The target is a bacterial four helix bundle protein.

Target sequence: MSTTAFKKSIAWQKGYILVLEIYKSTDSFPIKERYGLTSQIRRSASSVVFNIAEGLLRNTLKELTRFFIISRGSCGELETQLMLAKDLGYITTEVSDKLIGQTVEIIRILNSSIKTLQAK

Starting nanobody (VHH) sequence: QVQLVESGGGSVQAGGSLRLSCAASGVTGRIKFMGWFRQAPGKQREFVAAIILSRGNTYYADSVKGRFTITRDNAKNTMYLQMDSLKPEDTAVYYCNAFLEDDGGEVAIYWGQGTQVTVSS

Predicted complex (target, then binder):
């Protein structure tokens, strides 16, 4: 497995785990957020992993890069939403720091992968 | 109502094999991913393997690579985990999950109730 293929596999696996943690953490959000912040956070988290997976299934480096950039954008949205959830008291600082840390780790992998793909 | 049912767990001696199944029923949307997690007593639930159902791409935790194989039968909405060269540290309750996209585009995650795997030294 090439270094690039290994990084893509790691990004997907970390995204998959992150989405599961996000769904678990948002289960306790107030019912008033069901169609608001809960839905938005879950959509951003699932978009991270879905776009990584879509990129991995594409046949060209251009398309792979495009989906990784979309996934990175979703990571940014998710990070902001997690900070908001913490500030609103829906999750603790400890939970927020853990989830944001996982999100930032995925961003770093995506940044490295995008940089490599754009140099080709 | 979507339900995931695991089967195929049991007891084996180290070096043995087991094949787990996870059947999804009541699906009204599209299953995007299915995966296996495991939880040993006193430990946190950990990732084992996953598959993207549309293309069959597979992913494995380092601890099971080369010993476990995840496969699918999309016609039956069923995922399998072939577990070879089993070790005592593989002893755990194994849970399947699935990521489903419903008619409205919302993603839901479902879990099975778990199946026990016990590997004796």
């Amino acid at each position: 497995m090439s270094t690039t293929a290994f990084k893509k596999s790691i990004a997907w696996q970390k995204g998959y785990i992150l989405v599961l943690e996000i769904y678990k953490s948002t289960d306790s959000f107030p019912i008033k957020e069901r169609y608001g912040l809960t839905s938005q956070i879950r959509r951003s988290a699932s978009s991270v992993v879905f776009n990584i997976a879509e990129g991995l299934l594409r046949n060209t480096l251009k398309e792979l890069t495009r989906f990784f950039i979309i996934s990175r954008g979703s990571c940014g949205e998710l990070e902001t939403q997690l900070m908001l959830a913490k500030d609103l008291g829906y999750i603790t600082t400890e939970v927020s720091d853990k989830l944001i840390g996982q999100t930032v780790e995925i961003i770093r992998i995506l940044n490295s992968s995008i940089k490599t793909l754009q140099a080709k | 109502q979507v339900q995931l049912v695991e089967s195929g767990g049991g007891s084996v001696q180290a070096g043995g094999s087991l094949r787990l199944s996870c059947a999804a029923s009541g699906v009204t949307g599209r299953i995007k991913f299915m995966g296996w997690f495991r939880q040993a007593p006193g430990k946190q639930r950990e990732f084992v393997a996953a598959i993207i159902l549309s293309r069959g791409n597979t992913y494995y935790a380092d601890s099971v690579k080369g010993r476990f194989t995840i496969t699918r039968d999309n016609a039956k909405n069923t995922m399998y985990l072939q577990m070879d060269s089993l070790k005592p540290e593989d002893t755990a309750v194994y849970y399947c999950n699935a990521f489903l996209e419903d008619d409205g585009g919302e993603v839901a995650i479902y879990w099975g109730q778990g199946t026990q795997v016990t590997v004796s030294s």

All structures and effects on binding described here were computed by prediction, and none was measured in a laboratory.

The first design carried the swap G35Y in the binder's CDR1 (numbered sequentially along the chain) and was predicted to bind worse than the starting sequence. Neither molecule could be placed reliably on the target, so no contact explained the difference. The starting sequence remained the template, the best design so far and the basis for further swaps.

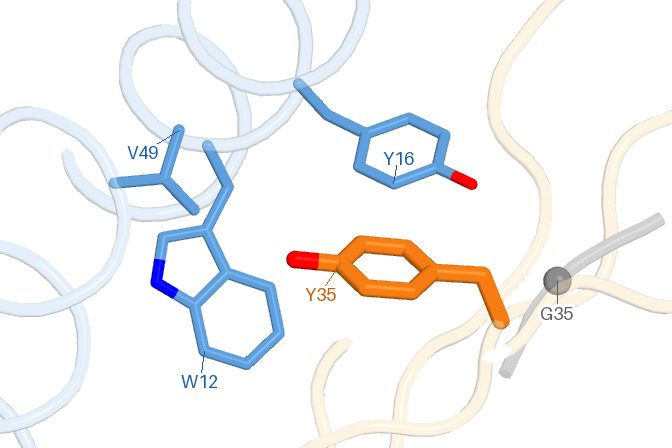
The G35Y swap, with the old residue in gray, the new side chain in orange and target Trp12, Tyr16 and Val49 in blue. Only one of the repeated predictions is pictured each time, with dashes for its possible hydrogen bonds; a bond that most other predictions lack is treated as absent in the text.

F33Y in CDR1 and V107L in CDR3, made together, gave a poorer predicted binder. One swap added a hydroxyl to an aromatic ring and the other lengthened an aliphatic side chain. The binding mode remained unresolved, and the loss could not be assigned to either.

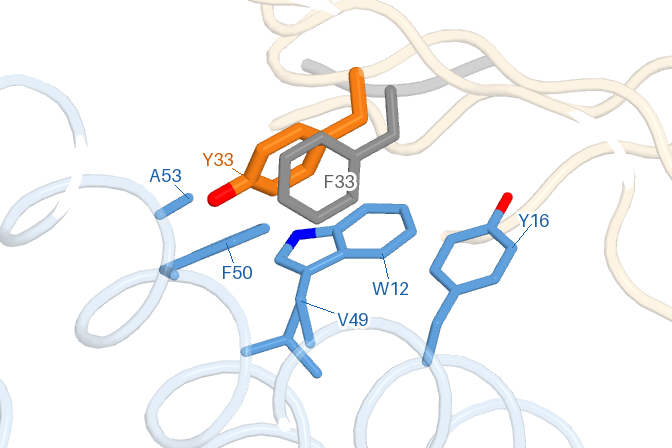
The F33Y swap with target Trp12, Tyr16, Val49, Phe50 and Ala53.

The pairing of K32R in CDR1 with I109L in CDR3 was disfavored by the calculation. Both swaps were conservative, retaining a positive charge and a hydrophobic side chain respectively, and there was again no dependable interface from which to read a cause.

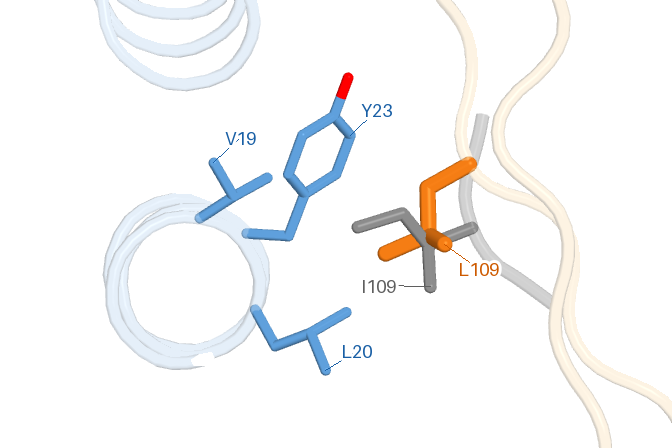
The I109L swap with target Val19, Leu20 and Tyr23.

G35A in CDR1 left predicted binding about the same. Whereas the glycine had no reliable placement, the alanine rested against target Tyr16. Taken with the tyrosine result, this suggested that the position tolerated a methyl group more readily than a ring. The swap was not kept.

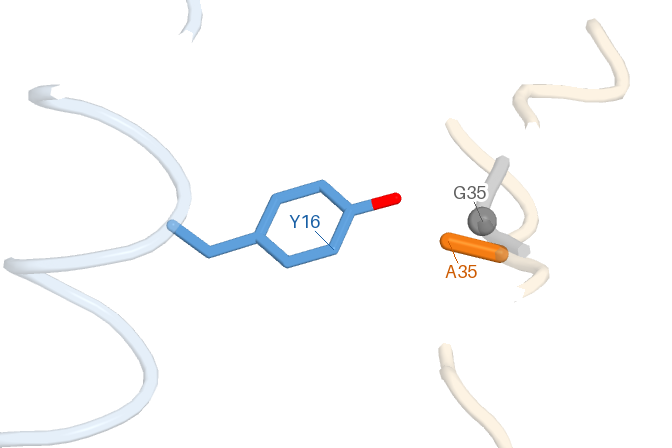
The G35A swap with target Tyr16.

With F99L in CDR3, the design was predicted to bind better, and it became the template. The nanobody now adopted a defined position, with Leu99 against target Tyr16 and Phe50. A leucine may have fitted beside these aromatic rings more easily than a larger, more rigid phenylalanine, although the earlier design offered no trustworthy contacts for comparison.

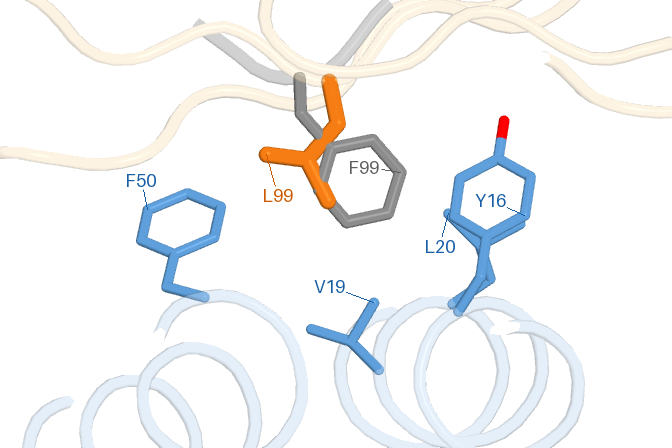
The F99L swap with target Tyr16, Val19, Leu20 and Phe50.

A50V in CDR2 was expected to hurt binding severely. In the template, Ala50 lay against target Trp12 and Tyr16, and with valine the complex was no longer well defined. The added methyl groups probably needed more room than those rings allowed.

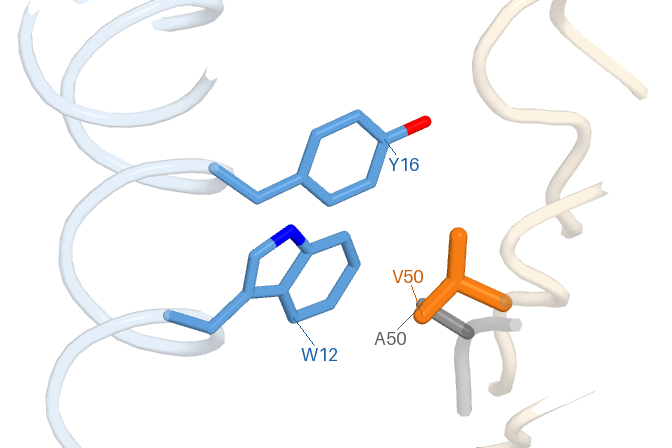
The A50V swap with target Trp12 and Tyr16.

The next design combined M34I in CDR1 with S54F in CDR2 and was a far poorer predicted binder. Binder Met34 had only grazed target Tyr16, as binder Ser54 had target Leu57, yet the variant lost its settled placement. Branching at position 34 or aromatic bulk at position 54 could have been responsible, but their effects were not separated.

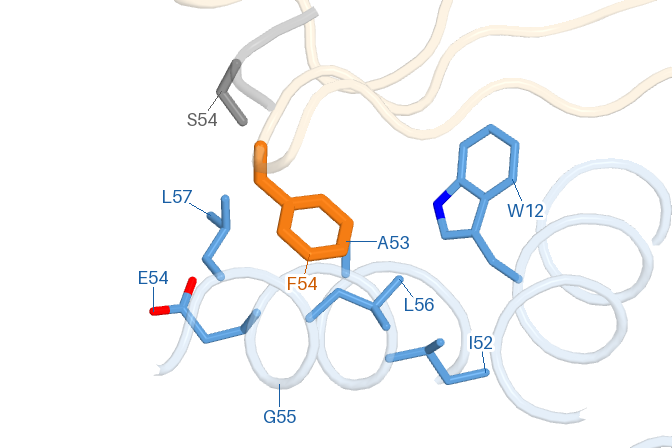
The S54F variant laid onto the earlier design's pose, with target Trp12 and the target stretch from Ile52 to Leu57.

N97F in CDR3 was strongly disfavored by the calculation. Binder Asn97 had formed a hydrogen bond to target Tyr16 while touching target Leu20, and the variant had no reliable binding mode. Phenylalanine could not supply that bond, and its ring may also have crowded the helix.

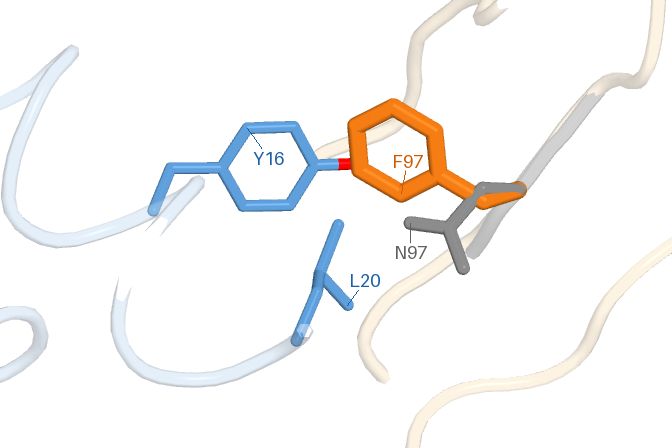
The N97F variant laid onto the earlier design's pose, with target Tyr16 and Leu20.

With N97S at the same position, the design was predicted to bind far worse, and its placement was likewise uncertain. Serine is polar but shorter than asparagine, so it may have fallen short of target Tyr16 and Leu20. The two swaps together implied that both the reach and the hydrogen bonding of the amide mattered.

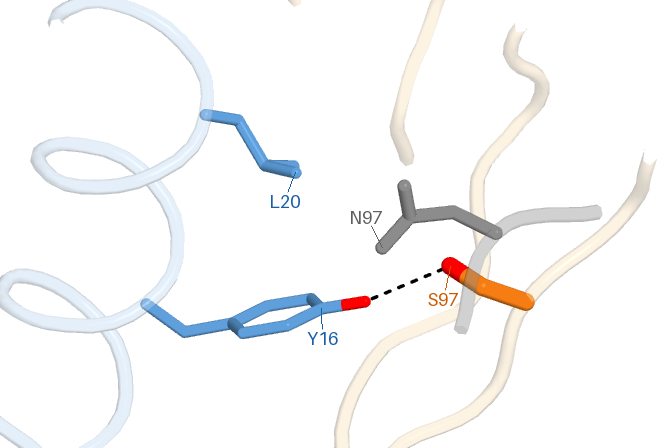
The N97S swap with target Tyr16 and Leu20.

L99R in CDR3 was neither favored nor disfavored by the calculation. The nanobody bound differently in the model: in place of the leucine's contacts with target Tyr16 and Phe50, Arg99 lay against target Met83 and formed a salt bridge with target Asp87. The similar outcome was therefore no evidence that a charge suited the aromatic site. Leu99 stayed in the template.

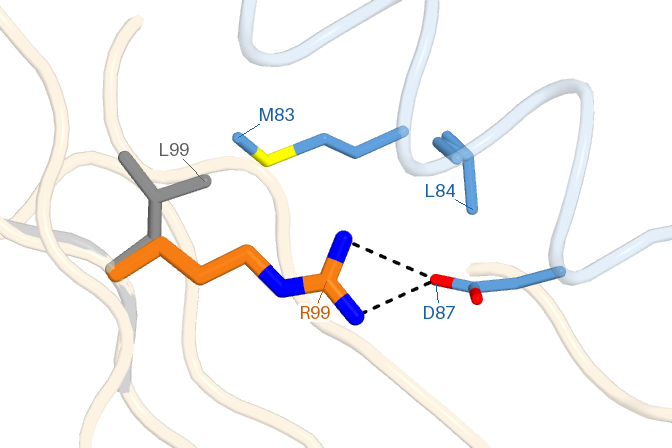
The L99R swap, with the old binder laid onto the new pose beside target Met83, Leu84 and Asp87.

I109Y in CDR3 produced a much poorer predicted binder. Binder Ile109 had nestled against target Leu20 and Tyr23, whereas the tyrosine design could not be positioned with confidence. A long aromatic side chain with a polar tip presumably matched this patch less well than the compact shape of isoleucine.

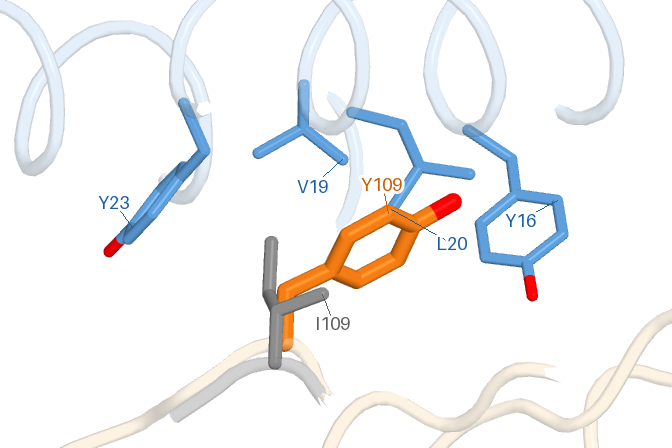
The I109Y variant laid onto the earlier design's pose, with target Tyr16, Val19, Leu20 and Tyr23.

E101H in CDR3 was expected to help binding greatly and joined F99L in the template. Both the old and new side chains touched target Phe50, but a largely neutral imidazole is a plausibly better neighbor for a phenyl ring than a carboxylate, which is costly to remove from water. Contacts also shifted in CDR2. Binder Asn57 and Tyr59 gained hydrogen bonds to the backbone of target Lys7, Tyr59 lost contact with target Ser9, and binder Arg55 came near the like charge of Lys7. The gain may thus have been partly indirect.

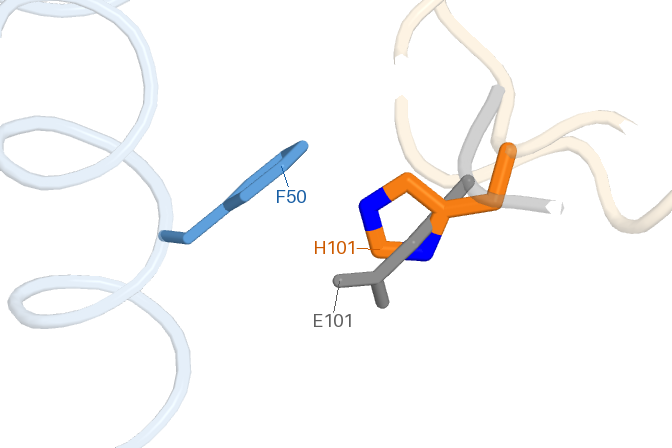
The E101H swap with target Phe50.

The design carrying V107A and A108E, adjacent swaps in CDR3, was a better predicted binder, and both were carried forward. Binder Val107 had touched target Tyr23 and Phe50. Ala107 kept the Tyr23 contact and formed hydrogen bonds through its backbone to target Tyr23 and Ser46, while position 108 had no consistent partner before or after. Elsewhere, binder Glu106 gained a salt bridge with target Arg34, and binder Ser54 and Leu99 settled against target Leu57 and Tyr16 respectively. A smaller residue at 107 may have let the main chain approach the target, but neither swap was tested alone.

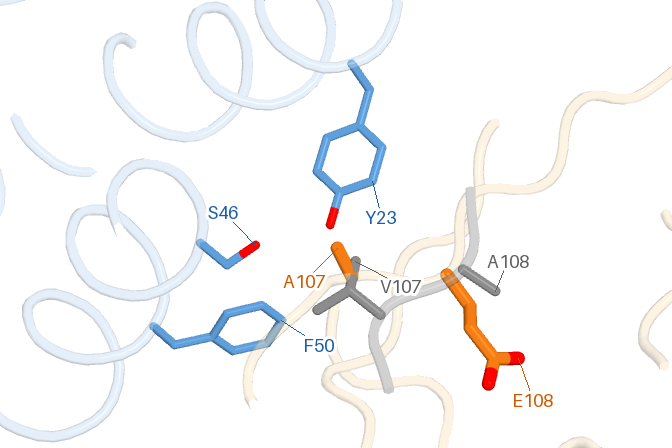
The V107A and A108E swaps with target Tyr23, Ser46 and Phe50.

On this template, A107T was heavily disfavored by the calculation. Threonine touched target Tyr23 and Phe50 and hydrogen bonded to target Ser46, but the alanine's backbone bonds were gone. Neighboring binder Glu106 also lost its salt bridge with target Arg34 and its contact with target Arg42. Since threonine, like valine, branches at the beta carbon, bulk close to the main chain probably held this part of the loop out of position.

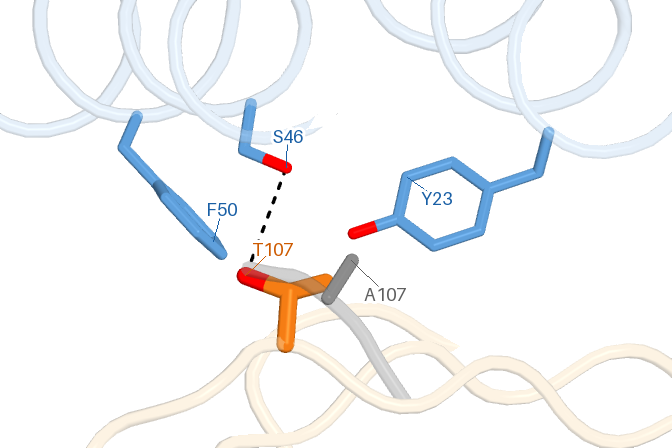
The A107T swap with target Tyr23, Ser46 and Phe50.

F33S in CDR1 made predicted binding far worse. The ring of binder Phe33 had spanned a hydrophobic surface formed by target Trp12, Tyr16, Val49, Phe50 and Ala53. With serine, no well-defined complex emerged, consistent with a small polar residue leaving that surface uncovered.

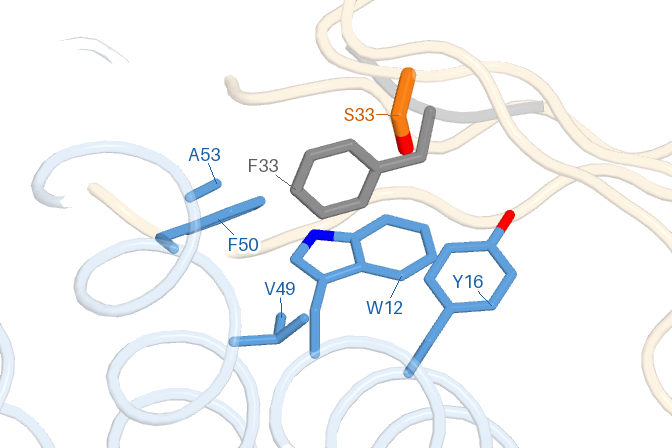
The F33S swap with target Trp12, Tyr16, Val49, Phe50 and Ala53.

F33L also gave a far poorer predicted binder. Leucine retained the contacts with target Trp12, Tyr16, Val49 and Phe50 but did not reach Ala53, and binder Phe47 in the framework came away from target Tyr16. New contacts from binder Arg55, Tyr59 and Asn97 to target Asn59, Ile10 and Tyr16, respectively, did not compensate. Hydrophobicity alone seemed insufficient without the size and flatness of the phenyl ring.

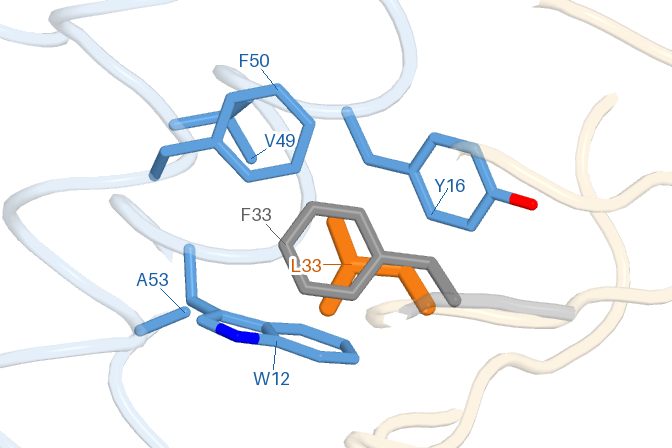
The F33L swap with target Trp12, Tyr16, Val49, Phe50 and Ala53.

H101E, which restored the original CDR3 glutamate, was expected to hurt binding. The residue still touched target Phe50, but binder Glu106 exchanged its Arg34 salt bridge and Arg42 contact on the target for a contact with Arg43, and binder Ser54 left target Leu57. This agreed with the earlier preference for histidine and again suggested effects beyond the immediate neighbor.

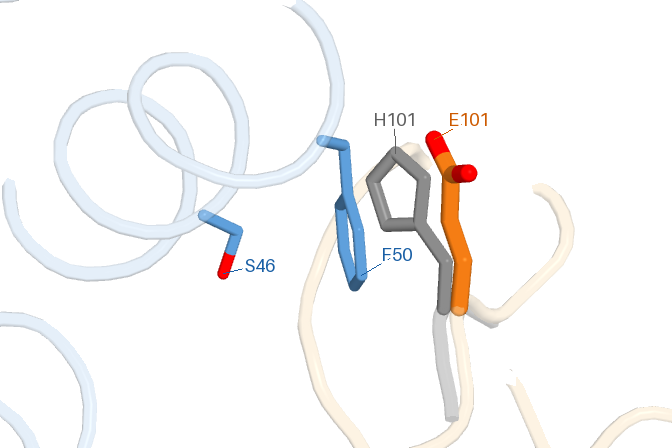
The H101E swap with target Ser46 and Phe50.

With I109L in CDR3, now made alone, the design was predicted to bind far worse. Isoleucine had lain against target Leu20 and Tyr23, and the leucine variant had no dependable placement. Because the two residues are isomers, the result pointed to a need for a particular shape, as the tyrosine swap had.

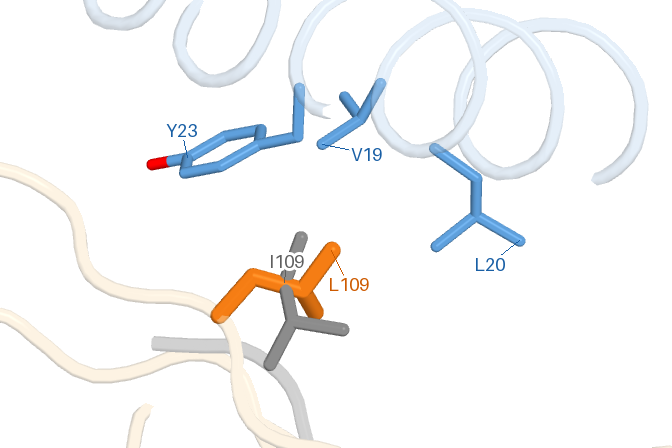
The I109L swap with target Val19, Leu20 and Tyr23.

The best design overall carried F99L, E101H, V107A and A108E. It was predicted to bind far better than the starting nanobody, through a confidently modelled interface.

Final sequence: QVQLVESGGGSVQAGGSLRLSCAASGVTGRIKFMGWFRQAPGKQREFVAAIILSRGNTYYADSVKGRFTITRDNAKNTMYLQMDSLKPEDTAVYYCNALLHDDGGEAEIYWGQGTQVTVSS

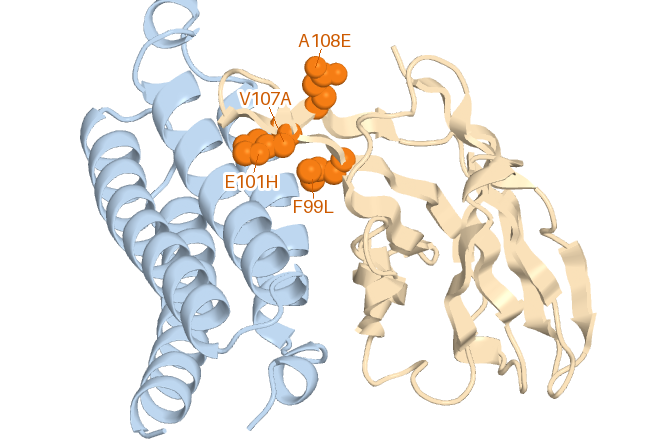
The whole final complex, with the target in pale blue, the binder in pale orange and the side chains that differ from the start as orange spheres.

Overall, the predictions favored a binder that closely covered the hydrophobic helical face around target Trp12, Tyr16, Leu20, Tyr23 and Phe50. On the binder, this called for a phenyl ring at 33, a small side chain at 50, glycine or alanine at 35, leucine at 99 and isoleucine at 109, with histidine preferred to glutamate at 101. Framework residues Phe37, Phe47 and Trp111 extended the nonpolar contact, and Ile52, Arg55 and Tyr59 contributed from CDR2, although none of these was varied.

The favored polar contacts were a hydrogen bond from binder Asn97 to target Tyr16, backbone bonds from a small residue at binder position 107 to target Tyr23 and Ser46, and an accompanying salt bridge from binder Glu106 to target Arg34. The calculations argued against a ring at 35, added bulk at 50, a smaller residue at 33, serine or phenylalanine at 97, beta branching at 107, and even a conservative change of shape at 109.